# Antibody design review: a helical site on an Alcanivoracaceae sensor protein

A lone tryptophan marks this site, set among helices that also present leucines, methionines and acidic side chains. The target is a two-component hybrid sensor and regulator from Alcanivoracaceae, possibly just one domain of it, and the binder is an antibody Fv.

Target sequence: MEHLPVLDTALVAELRDIMGQDYPMLVAAWRRDATQRLEELTGARQADNREALRRAAHTLKGSSSNLGAARVAGLCALLEQKTMSLSEVEIDSCLVAIDTAVSEAGDALQSTLD

Starting binder: VH: QVQLQESGPGLVKPSETLSLTCTVSGFSLSRYLWHWVRQAPGKGLEWLGVIIQGFEPIYNTPFTSRLTISVDTSKNQFSLKLSSVTAADTAVYYCARSSKGYFDHWGQGTLVTVSS VL: EIVLTQSPDFQSVTPKEKVTITCRASQSISKYLHWYQQKPDQSPKLLIKHADELDSGIPSRFSGSGSGTDFTLTINSLEAEDAATYYCQQSWNMPKTFGQGTKLEIK

Backbone model:
Amino acid sequence: MEHLPVLDTALVAELRDIMGQDYPMLVAAWRRDATQRLEELTGARQADNREALRRAAHTLKGSSSNLGAARVAGLCALLEQKTMSLSEVEIDSCLVAIDTAVSEAGDALQSTLD
Amino acid sequence: QVQLQESGPGLVKPSETLSLTCTVSGFSLSRYLWHWVRQAPGKGLEWLGVIIQGFEPIYNTPFTSRLTISVDTSKNQFSLKLSSVTAADTAVYYCARSSKGYFDHWGQGTLVTVSS
Amino acid sequence: EIVLTQSPDFQSVTPKEKVTITCRASQSISKYLHWYQQKPDQSPKLLIKHADELDSGIPSRFSGSGSGTDFTLTINSLEAEDAATYYCQQSWNMPKTFGQGTKLEIK
Repeated sequence: MEHLPVLDTALVAELRDIMGQDYPMLVAAWRRDATQRLEELTGARQADNREALRRAAHTLKGSSSNLGAARVAGLCALLEQKTMSLSEVEIDSCLVAIDTAVSEAGDALQSTLD
Repeated sequence: QVQLQESGPGLVKPSETLSLTCTVSGFSLSRYLWHWVRQAPGKGLEWLGVIIQGFEPIYNTPFTSRLTISVDTSKNQFSLKLSSVTAADTAVYYCARSSKGYFDHWGQGTLVTVSS
Repeated sequence: EIVLTQSPDFQSVTPKEKVTITCRASQSISKYLHWYQQKPDQSPKLLIKHADELDSGIPSRFSGSGSGTDFTLTINSLEAEDAATYYCQQSWNMPKTFGQGTKLEIK
């Protein structure tokens, strides 16, 4: 999952062409969604609520896939699929990986605005 | 060939919820901006909000407390719910797709009347 | 929110005349201004995109100009079928907004 590209550059290029002046708004919307989902993931982990983890992962996977944030989407797919079977240590490692990938995607998407 | 078609009840009682669905054919809902716009009889166009598949909707400020826009990807549809309606909500409701900032496809519009 | 103010609100015009409709934005929107034609009981129809780009299939008698805050739609030889209401729309930011409309009638 961490071997996936940070961005699907073909998809990002297509979105930039289609959205035109609205593309920065799309990036901003993804950043807001990612921030909210990371907070939900943290809260769900603190509450030991694996169903809430799965739901937050599912939502972030969807928005990230649609925007072309492929690495985030892949990590969220792993968590969504395996959240009920992973150990607490493995869940914590996955959450750190997702947080890092969101930061990487954010920086990469910011550079497509310039 | 892309087509958008609004559907839903044409008459809604005051204080109830107006509910409309836009069915999109010939094109997938993913990656584009999908909007609701309305037009009161004899009046101009008023933008209500937009949804992009997988993201939170953006609503025009006067409607943020009453408006919900949602997507059903399995049916290739997006929907509008407007709660607590009054006669001021009587309008033709359009769904539309935007590309590069302009609305390149519109539904034919559906009149919704709010009356007792 | 960006307010678009059109002028005039309505105009009664004779065929073959040149018609000019203006749209003024409350702040600079670069060239992110679009024009629509709406005939009675019909959906809006895109005419001009990005201030001056004629949409495919729109007659060449229509043209657009402007940037920043002041925009113009011109119909160079009005035809009877051009009787309609015209709207400008900005795409500089959300919320998307429309002008109040300009109604053209034929004398």

All structures and outcomes here are computed predictions, untested by experiment. Binder residues carry H: or L: for the heavy or light chain, target residues have no prefix, and numbering is sequential along each chain. Each design is made from, and compared with, the best one so far, called the template.

## CDR-H1, CDR-H2 and the contact with Asp22

Design 1 combines H:p.Arg31Val, H:p.Ile52Trp, H:p.Gln53Thr and H:p.Ile58Met. In the template, H:Arg31 lies against Leu11 and Leu15, H:Ile52 meets Leu26, the H:Gln53 backbone hydrogen-bonds to Asn66, and H:Ile58 touches Met25. The model suggests that these edits leave affinity lower than before. No reliable pose emerges to show which is responsible.

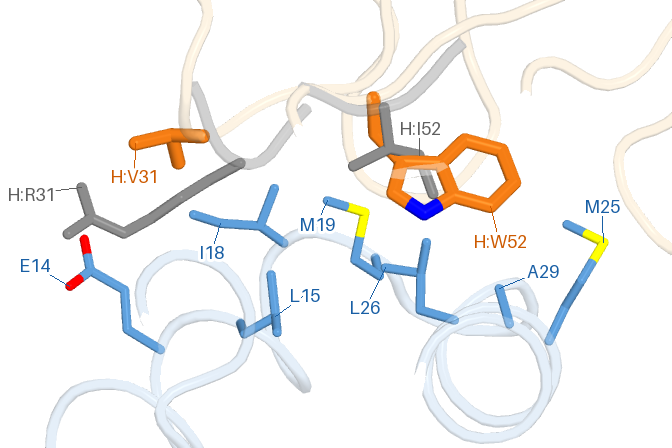
H:p.Ile52Trp and H:p.Arg31Val near Leu15, Met19 and Leu26, with old side chains gray, new ones orange and target residues blue. Only one of the repeated predictions is pictured each time, with dashes for its possible hydrogen bonds; the text goes by what most predictions agree on, which may be fewer bonds.

Design 2 pairs H:p.Gln53Thr, at the backbone bond to Asn66, with L:p.Lys96Phe, at a salt bridge to Asp22. With both in place, the binder is predicted to bind worse. Its pose is uncertain, but phenylalanine cannot pair with a carboxylate, a plausible cost.

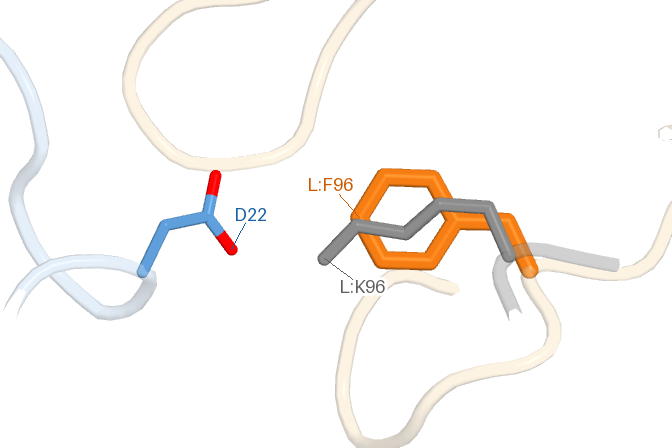
L:p.Lys96Phe beside Asp22.

Design 3 makes H:p.Tyr32Lys and H:p.Gly101Ser, where the tyrosine rests on Ile18 and the glycine grazes Met19 and Asp22. The variant is expected to associate less readily than the template. It cannot be placed with confidence, though lysine may cover the nonpolar Ile18 less well than a ring does.

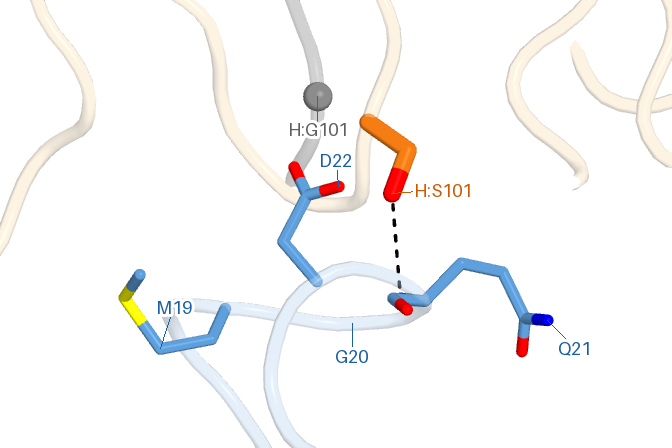
H:p.Gly101Ser alongside the target from Met19 to Asp22.

Design 4 joins H:p.Arg31Met, at the contact with Leu11 and Leu15, to L:p.Tyr32His, where the tyrosine lies against Gln21 and hydrogen-bonds to it. The modelled grip on the target loosens. The new contacts are unresolved, but the shorter histidine might fall short of Gln21.

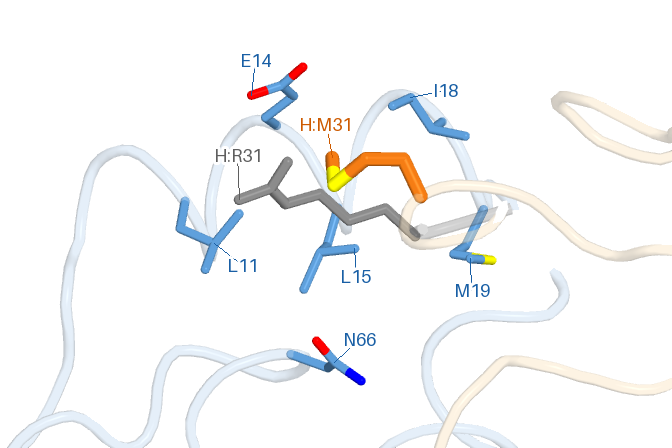
H:p.Arg31Met near Leu11, Glu14 and Leu15.

## CDR-H3 along Asp17 and Ile18

Design 5 carries H:p.Ser99Arg and L:p.Lys96Val. The serine hydrogen-bonds to the Ile18 backbone, and the lysine pairs with Asp22. The model suggests that affinity ends up far lower. There is no dependable pose, but again taking the positive partner from Asp22 probably contributes.

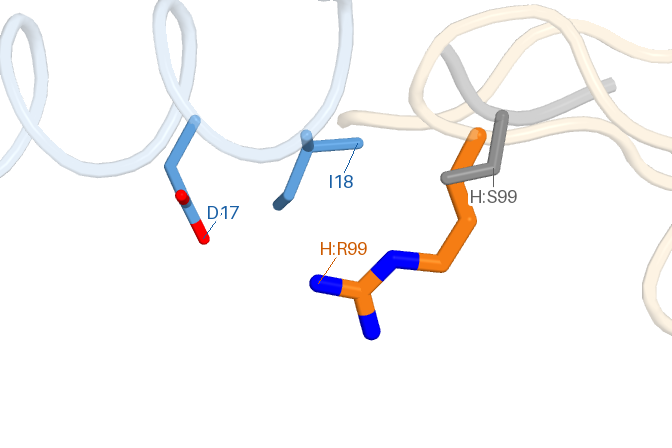
H:p.Ser99Arg beside Asp17 and Ile18.

Design 6 makes H:p.Ser98Phe, H:p.Ser99Trp, H:p.Lys100Ile and L:p.Tyr32Thr. H:Ser98 skims Asp22, H:Ser99 and H:Lys100 bond to the Ile18 backbone, the lysine also forms a salt bridge with Asp17, and L:Tyr32 holds Gln21. With these edits, predicted binding is much worse. No clear arrangement results, perhaps because several polar side chains disappear together.

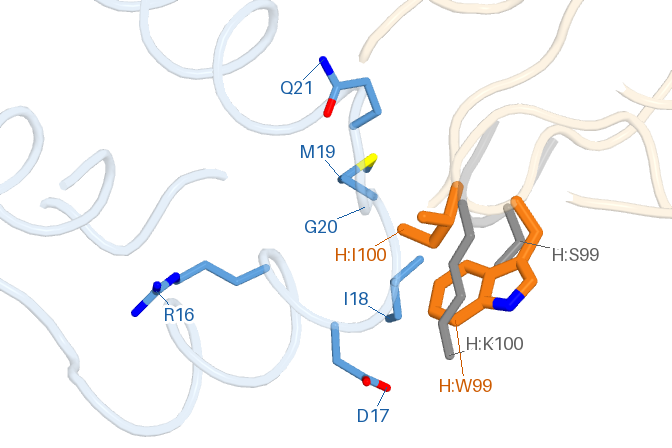
H:p.Lys100Ile and H:p.Ser99Trp, laid onto the template's pose near Asp17 and Ile18.

Design 7 introduces H:p.Tyr32Arg over Ile18 and H:p.Gly101Tyr where glycine lightly touches Met19 and Asp22. This variant is computed to associate far less readily than the template. Its geometry is unsettled, so crowding at the former glycine is only a possible explanation.

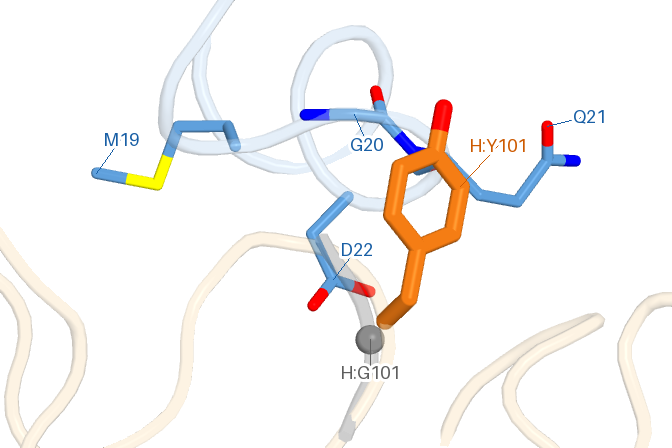
H:p.Gly101Tyr near Met19, Gly20, Gln21 and Asp22.

## The nonpolar face and neighbouring Gln21

Design 8 combines H:p.Leu33His, H:p.Gly54Asn, H:p.Phe55Tyr and L:p.Tyr32Thr. H:Leu33 contacts Met19, Asp22 and Met25, and H:Gly54 brushes Ser63 and Asn66. H:Phe55 nestles among Leu26, Ala29, Trp30 and Ser63, while L:Tyr32 bonds to Gln21. The predicted grip loosens sharply. No trustworthy pose is available, but the added polar groups may suit this largely nonpolar face poorly.

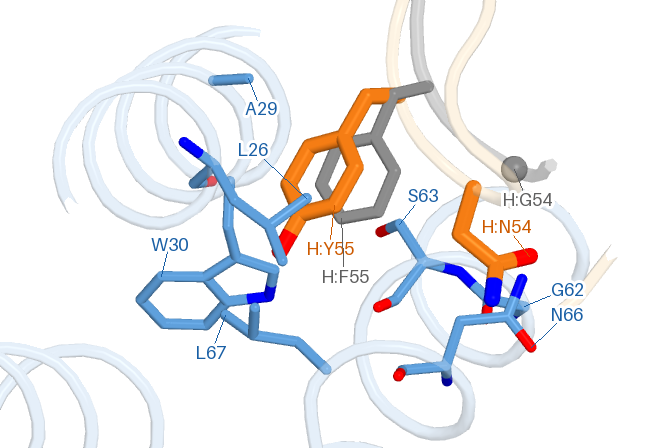
H:p.Phe55Tyr and H:p.Gly54Asn, overlaid on the template's pose near Trp30, Ser63 and Asn66.

Design 9 changes the same leucine and phenylalanine with H:p.Leu33Met and H:p.Phe55Pro, and adds L:p.Ser91Lys and L:p.Lys96Arg. The old serine grazes Gln21 and Asp22, and the old lysine pairs with Asp22. The model suggests a large drop in affinity and offers no firm pose. Losing the ring against Trp30 is a reasonable suspect, though no edit is tested alone.

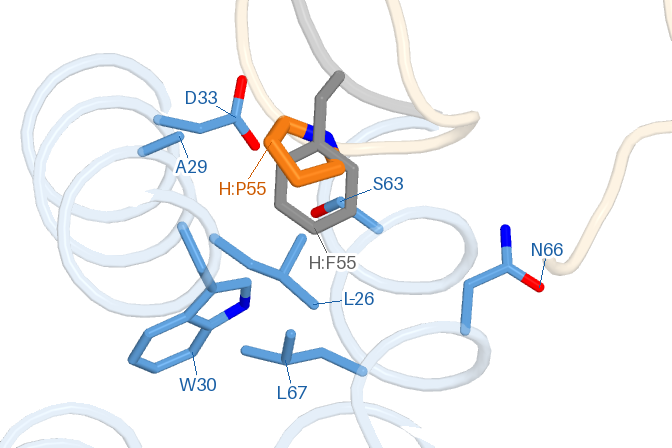
H:p.Phe55Pro among Leu26, Ala29, Trp30 and Ser63.

Design 10 applies H:p.Arg31Asn at the Leu11 and Leu15 contact and H:p.Ile52Leu at the Leu26 contact. With this pair, the binder is expected to bind worse. Its contacts cannot be read reliably, but asparagine, like valine and methionine earlier, lacks arginine's combination of reach and charge, which may matter here.

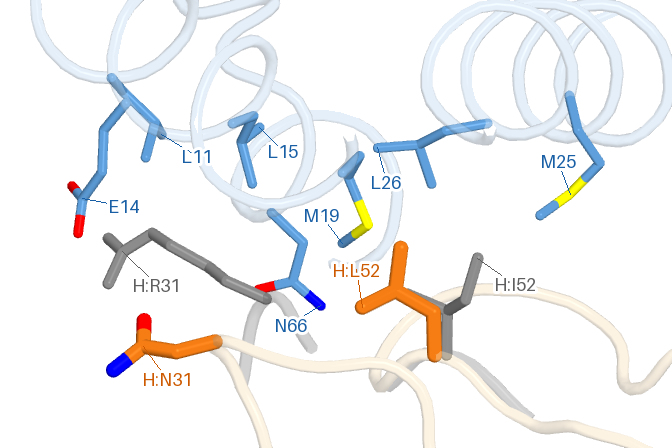
H:p.Arg31Asn and H:p.Ile52Leu, laid onto the template's pose near Leu11, Glu14, Leu15 and Leu26.

Design 11 carries H:p.Leu33Tyr, H:p.Ser99Gln, L:p.Ser91Asp and L:p.Trp92Met. H:Leu33 meets Met19, Asp22 and Met25, H:Ser99 bonds to the Ile18 backbone, L:Ser91 skims Gln21 and Asp22, and L:Trp92 leans on Gln21. The variant is predicted to associate much less readily than the template. Without a settled pose, repulsion between the new aspartate and Asp22 remains a conjecture.

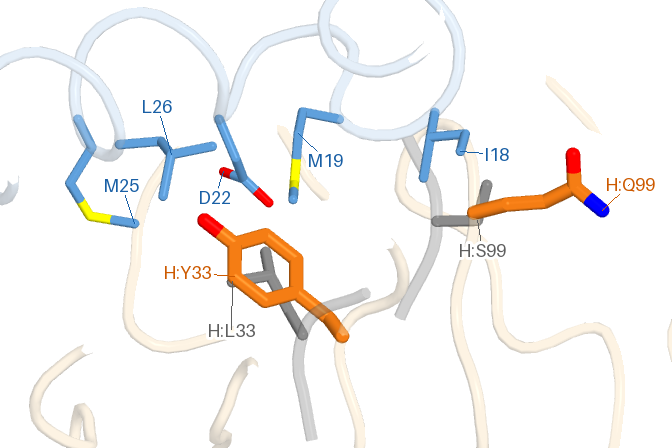
H:p.Leu33Tyr and H:p.Ser99Gln with Ile18, Met19, Asp22 and Met25.

Design 12 makes H:p.Leu33Val, at the contact with Met19, Asp22 and Met25, and L:p.Tyr32Ile, at the bond to Gln21. The computed grip loosens greatly. Placement is again uncertain, but both side chains are shorter and isoleucine has no hydroxyl, so packing and hydrogen bonding may both suffer. The starting binder is still the template.

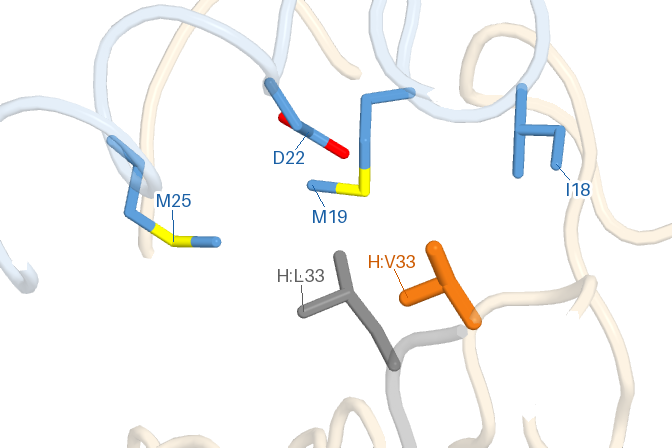
H:p.Leu33Val near Met19, Asp22 and Met25.

## Asn66 and the acidic edge

Design 13 pairs H:p.Ser30Thr with L:p.Lys96Arg. The serine has no consistent target contact, and the lysine forms the salt bridge to Asp22. The model suggests that these edits leave affinity higher than before, and both enter the template.

L:Arg96 keeps the bridge, and H:Thr30 just reaches Asn66. Elsewhere, H:Arg31 gains a salt bridge to Glu14, while H:Leu33 loses Met25. Better charge pairing may explain the gain, but neither edit can be credited alone.

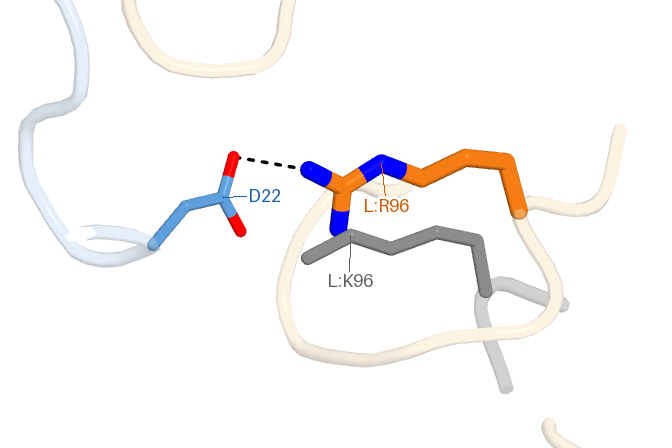
L:p.Lys96Arg beside Asp22.

Design 14 makes H:p.Ile52Phe and H:p.Lys100Arg. The isoleucine touches Leu26. The lysine lies along Asp17 and Ile18, with a salt bridge to the first and a backbone hydrogen bond to the second. With these edits, the binder is predicted to bind far better, and both are carried forward.

H:Phe52 spans Leu15, Met19, Leu26 and Asn66, while H:Phe55 trades Leu26 for Leu67. H:Arg100 keeps the Ile18 bond and replaces the salt bridge with a hydrogen bond to the Asp17 backbone. The ring plausibly fills nonpolar space between the helices, although its effect is not separated from the arginine's.

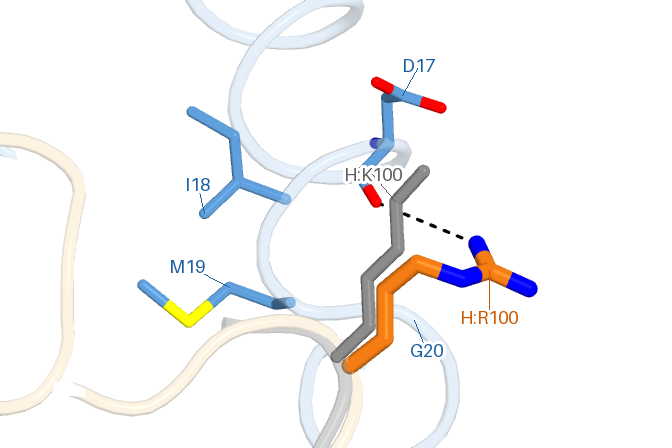
H:p.Lys100Arg next to Asp17 and Ile18.

## Heavy-chain loops around Ile18 and Met19

Design 15 combines H:p.Thr30Ile, H:p.Tyr32Phe, H:p.Arg100Ile and H:p.Gly101Arg. In that order, the old residues graze Asn66, cover Ile18, bond to the backbone of Asp17 and Ile18, and brush Asp22. The variant is expected to associate far less readily than the template. No convincing pose emerges. Losing the positive charge at H:100 or the glycine at H:101 may contribute, since each also accompanies earlier declines.

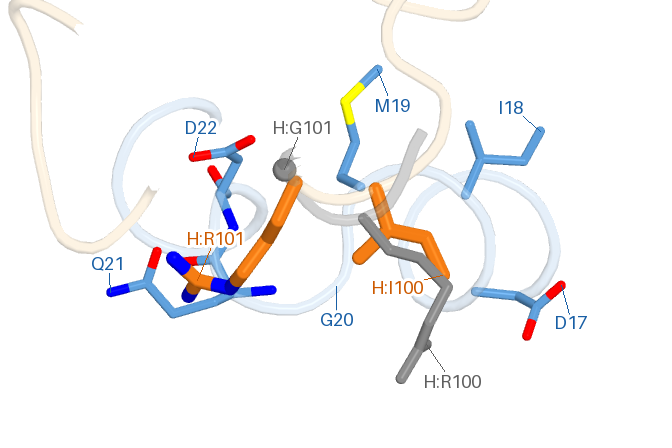
H:p.Arg100Ile and H:p.Gly101Arg, overlaid on the template's pose along Asp17 to Asp22.

Design 16 makes H:p.Tyr32Leu over Ile18 and H:p.Phe52Tyr where the ring meets Leu15, Met19, Leu26 and Asn66. The modelled grip loosens markedly, so the template stands.

H:Leu32 still touches Ile18. H:Tyr52 gains a hydrogen bond to the Asn66 backbone but loses Leu15, H:Arg31 stops packing against Leu11 and Glu14, and H:Phe55 regains Leu26. The added hydroxyl or the smaller leucine may shift the binder off the helix bearing Leu11 and Leu15, a cost the new bond apparently does not repay.

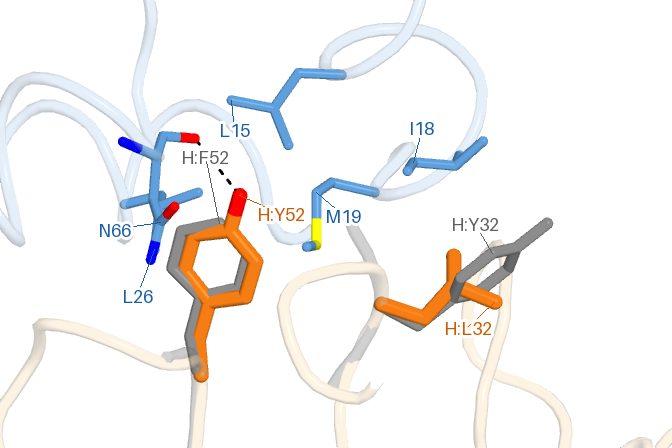
H:p.Phe52Tyr and H:p.Tyr32Leu with Leu15, Ile18, Met19, Leu26 and Asn66.

Design 17 carries H:p.Leu33Met, H:p.Gln53Asp, H:p.Ser98Ala and H:p.Ser99Tyr. In this template, H:Leu33 contacts Met19 and Asp22, the H:Gln53 backbone bonds to Asn66, H:Ser98 has no lasting contact, and H:Ser99 skims Ile18. The model suggests that affinity rises, and all four edits are kept.

H:Met33 preserves the leucine's contacts, H:Asp53 adds a hydrogen bond to Asn66, and H:Ala98 grazes Ile18. H:Tyr99 lies across Asp17 and Ile18 and hydrogen-bonds to Asp17, which also gains a salt bridge from H:Arg100. Fuller engagement of Asp17 and Asn66 probably helps, but the credit belongs to the group.

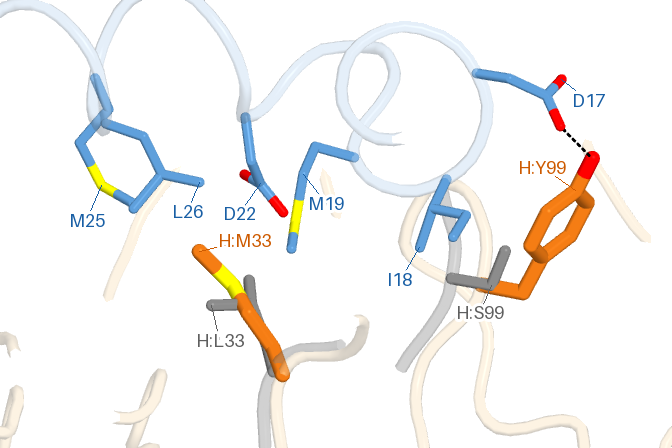
H:p.Leu33Met and H:p.Ser99Tyr near Asp17, Ile18, Met19 and Asp22.

## The whole interface

Design 17 is the best overall, with a confidently modelled interface and far better predicted binding than the start.

Final binder: VH: QVQLQESGPGLVKPSETLSLTCTVSGFSLTRYMWHWVRQAPGKGLEWLGVIFDGFEPIYNTPFTSRLTISVDTSKNQFSLKLSSVTAADTAVYYCARAYRGYFDHWGQGTLVTVSS VL: EIVLTQSPDFQSVTPKEKVTITCRASQSISKYLHWYQQKPDQSPKLLIKHADELDSGIPSRFSGSGSGTDFTLTINSLEAEDAATYYCQQSWNMPRTFGQGTKLEIK

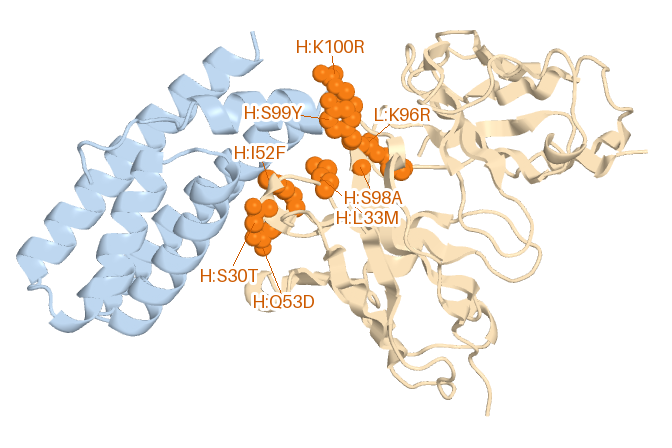
The final complex, with the target pale blue, the binder pale orange and side chains that differ from the start as orange spheres.

The predictions favor a nonpolar centre, with phenylalanine at H:52 against Leu15, Met19 and Leu26, and another at H:55 against Ala29, Trp30 and Leu67. Around it, H:Tyr32 covers Ile18, methionine or leucine at H:33 meets Met19, and H:Ile58 and L:Met94 rest on Met25.

At the rim, they favor a positive partner for each acid: H:Arg31 for Glu14, H:Arg100 for Asp17 and L:Arg96 for Asp22. Tyrosines at H:99 and L:32 combine packing with hydrogen bonds to Asp17 and Gln21 respectively, while the small polar H:Thr30 and H:Asp53 engage Asn66.

Because every design changes several residues, the cautions are provisional. The predictions disfavor removing those positive charges, replacing H:Gly101 or either chain's Tyr32, and adding hydroxyls to the central phenylalanines. They lean toward side chains that extend the packing while keeping the rim's charges paired.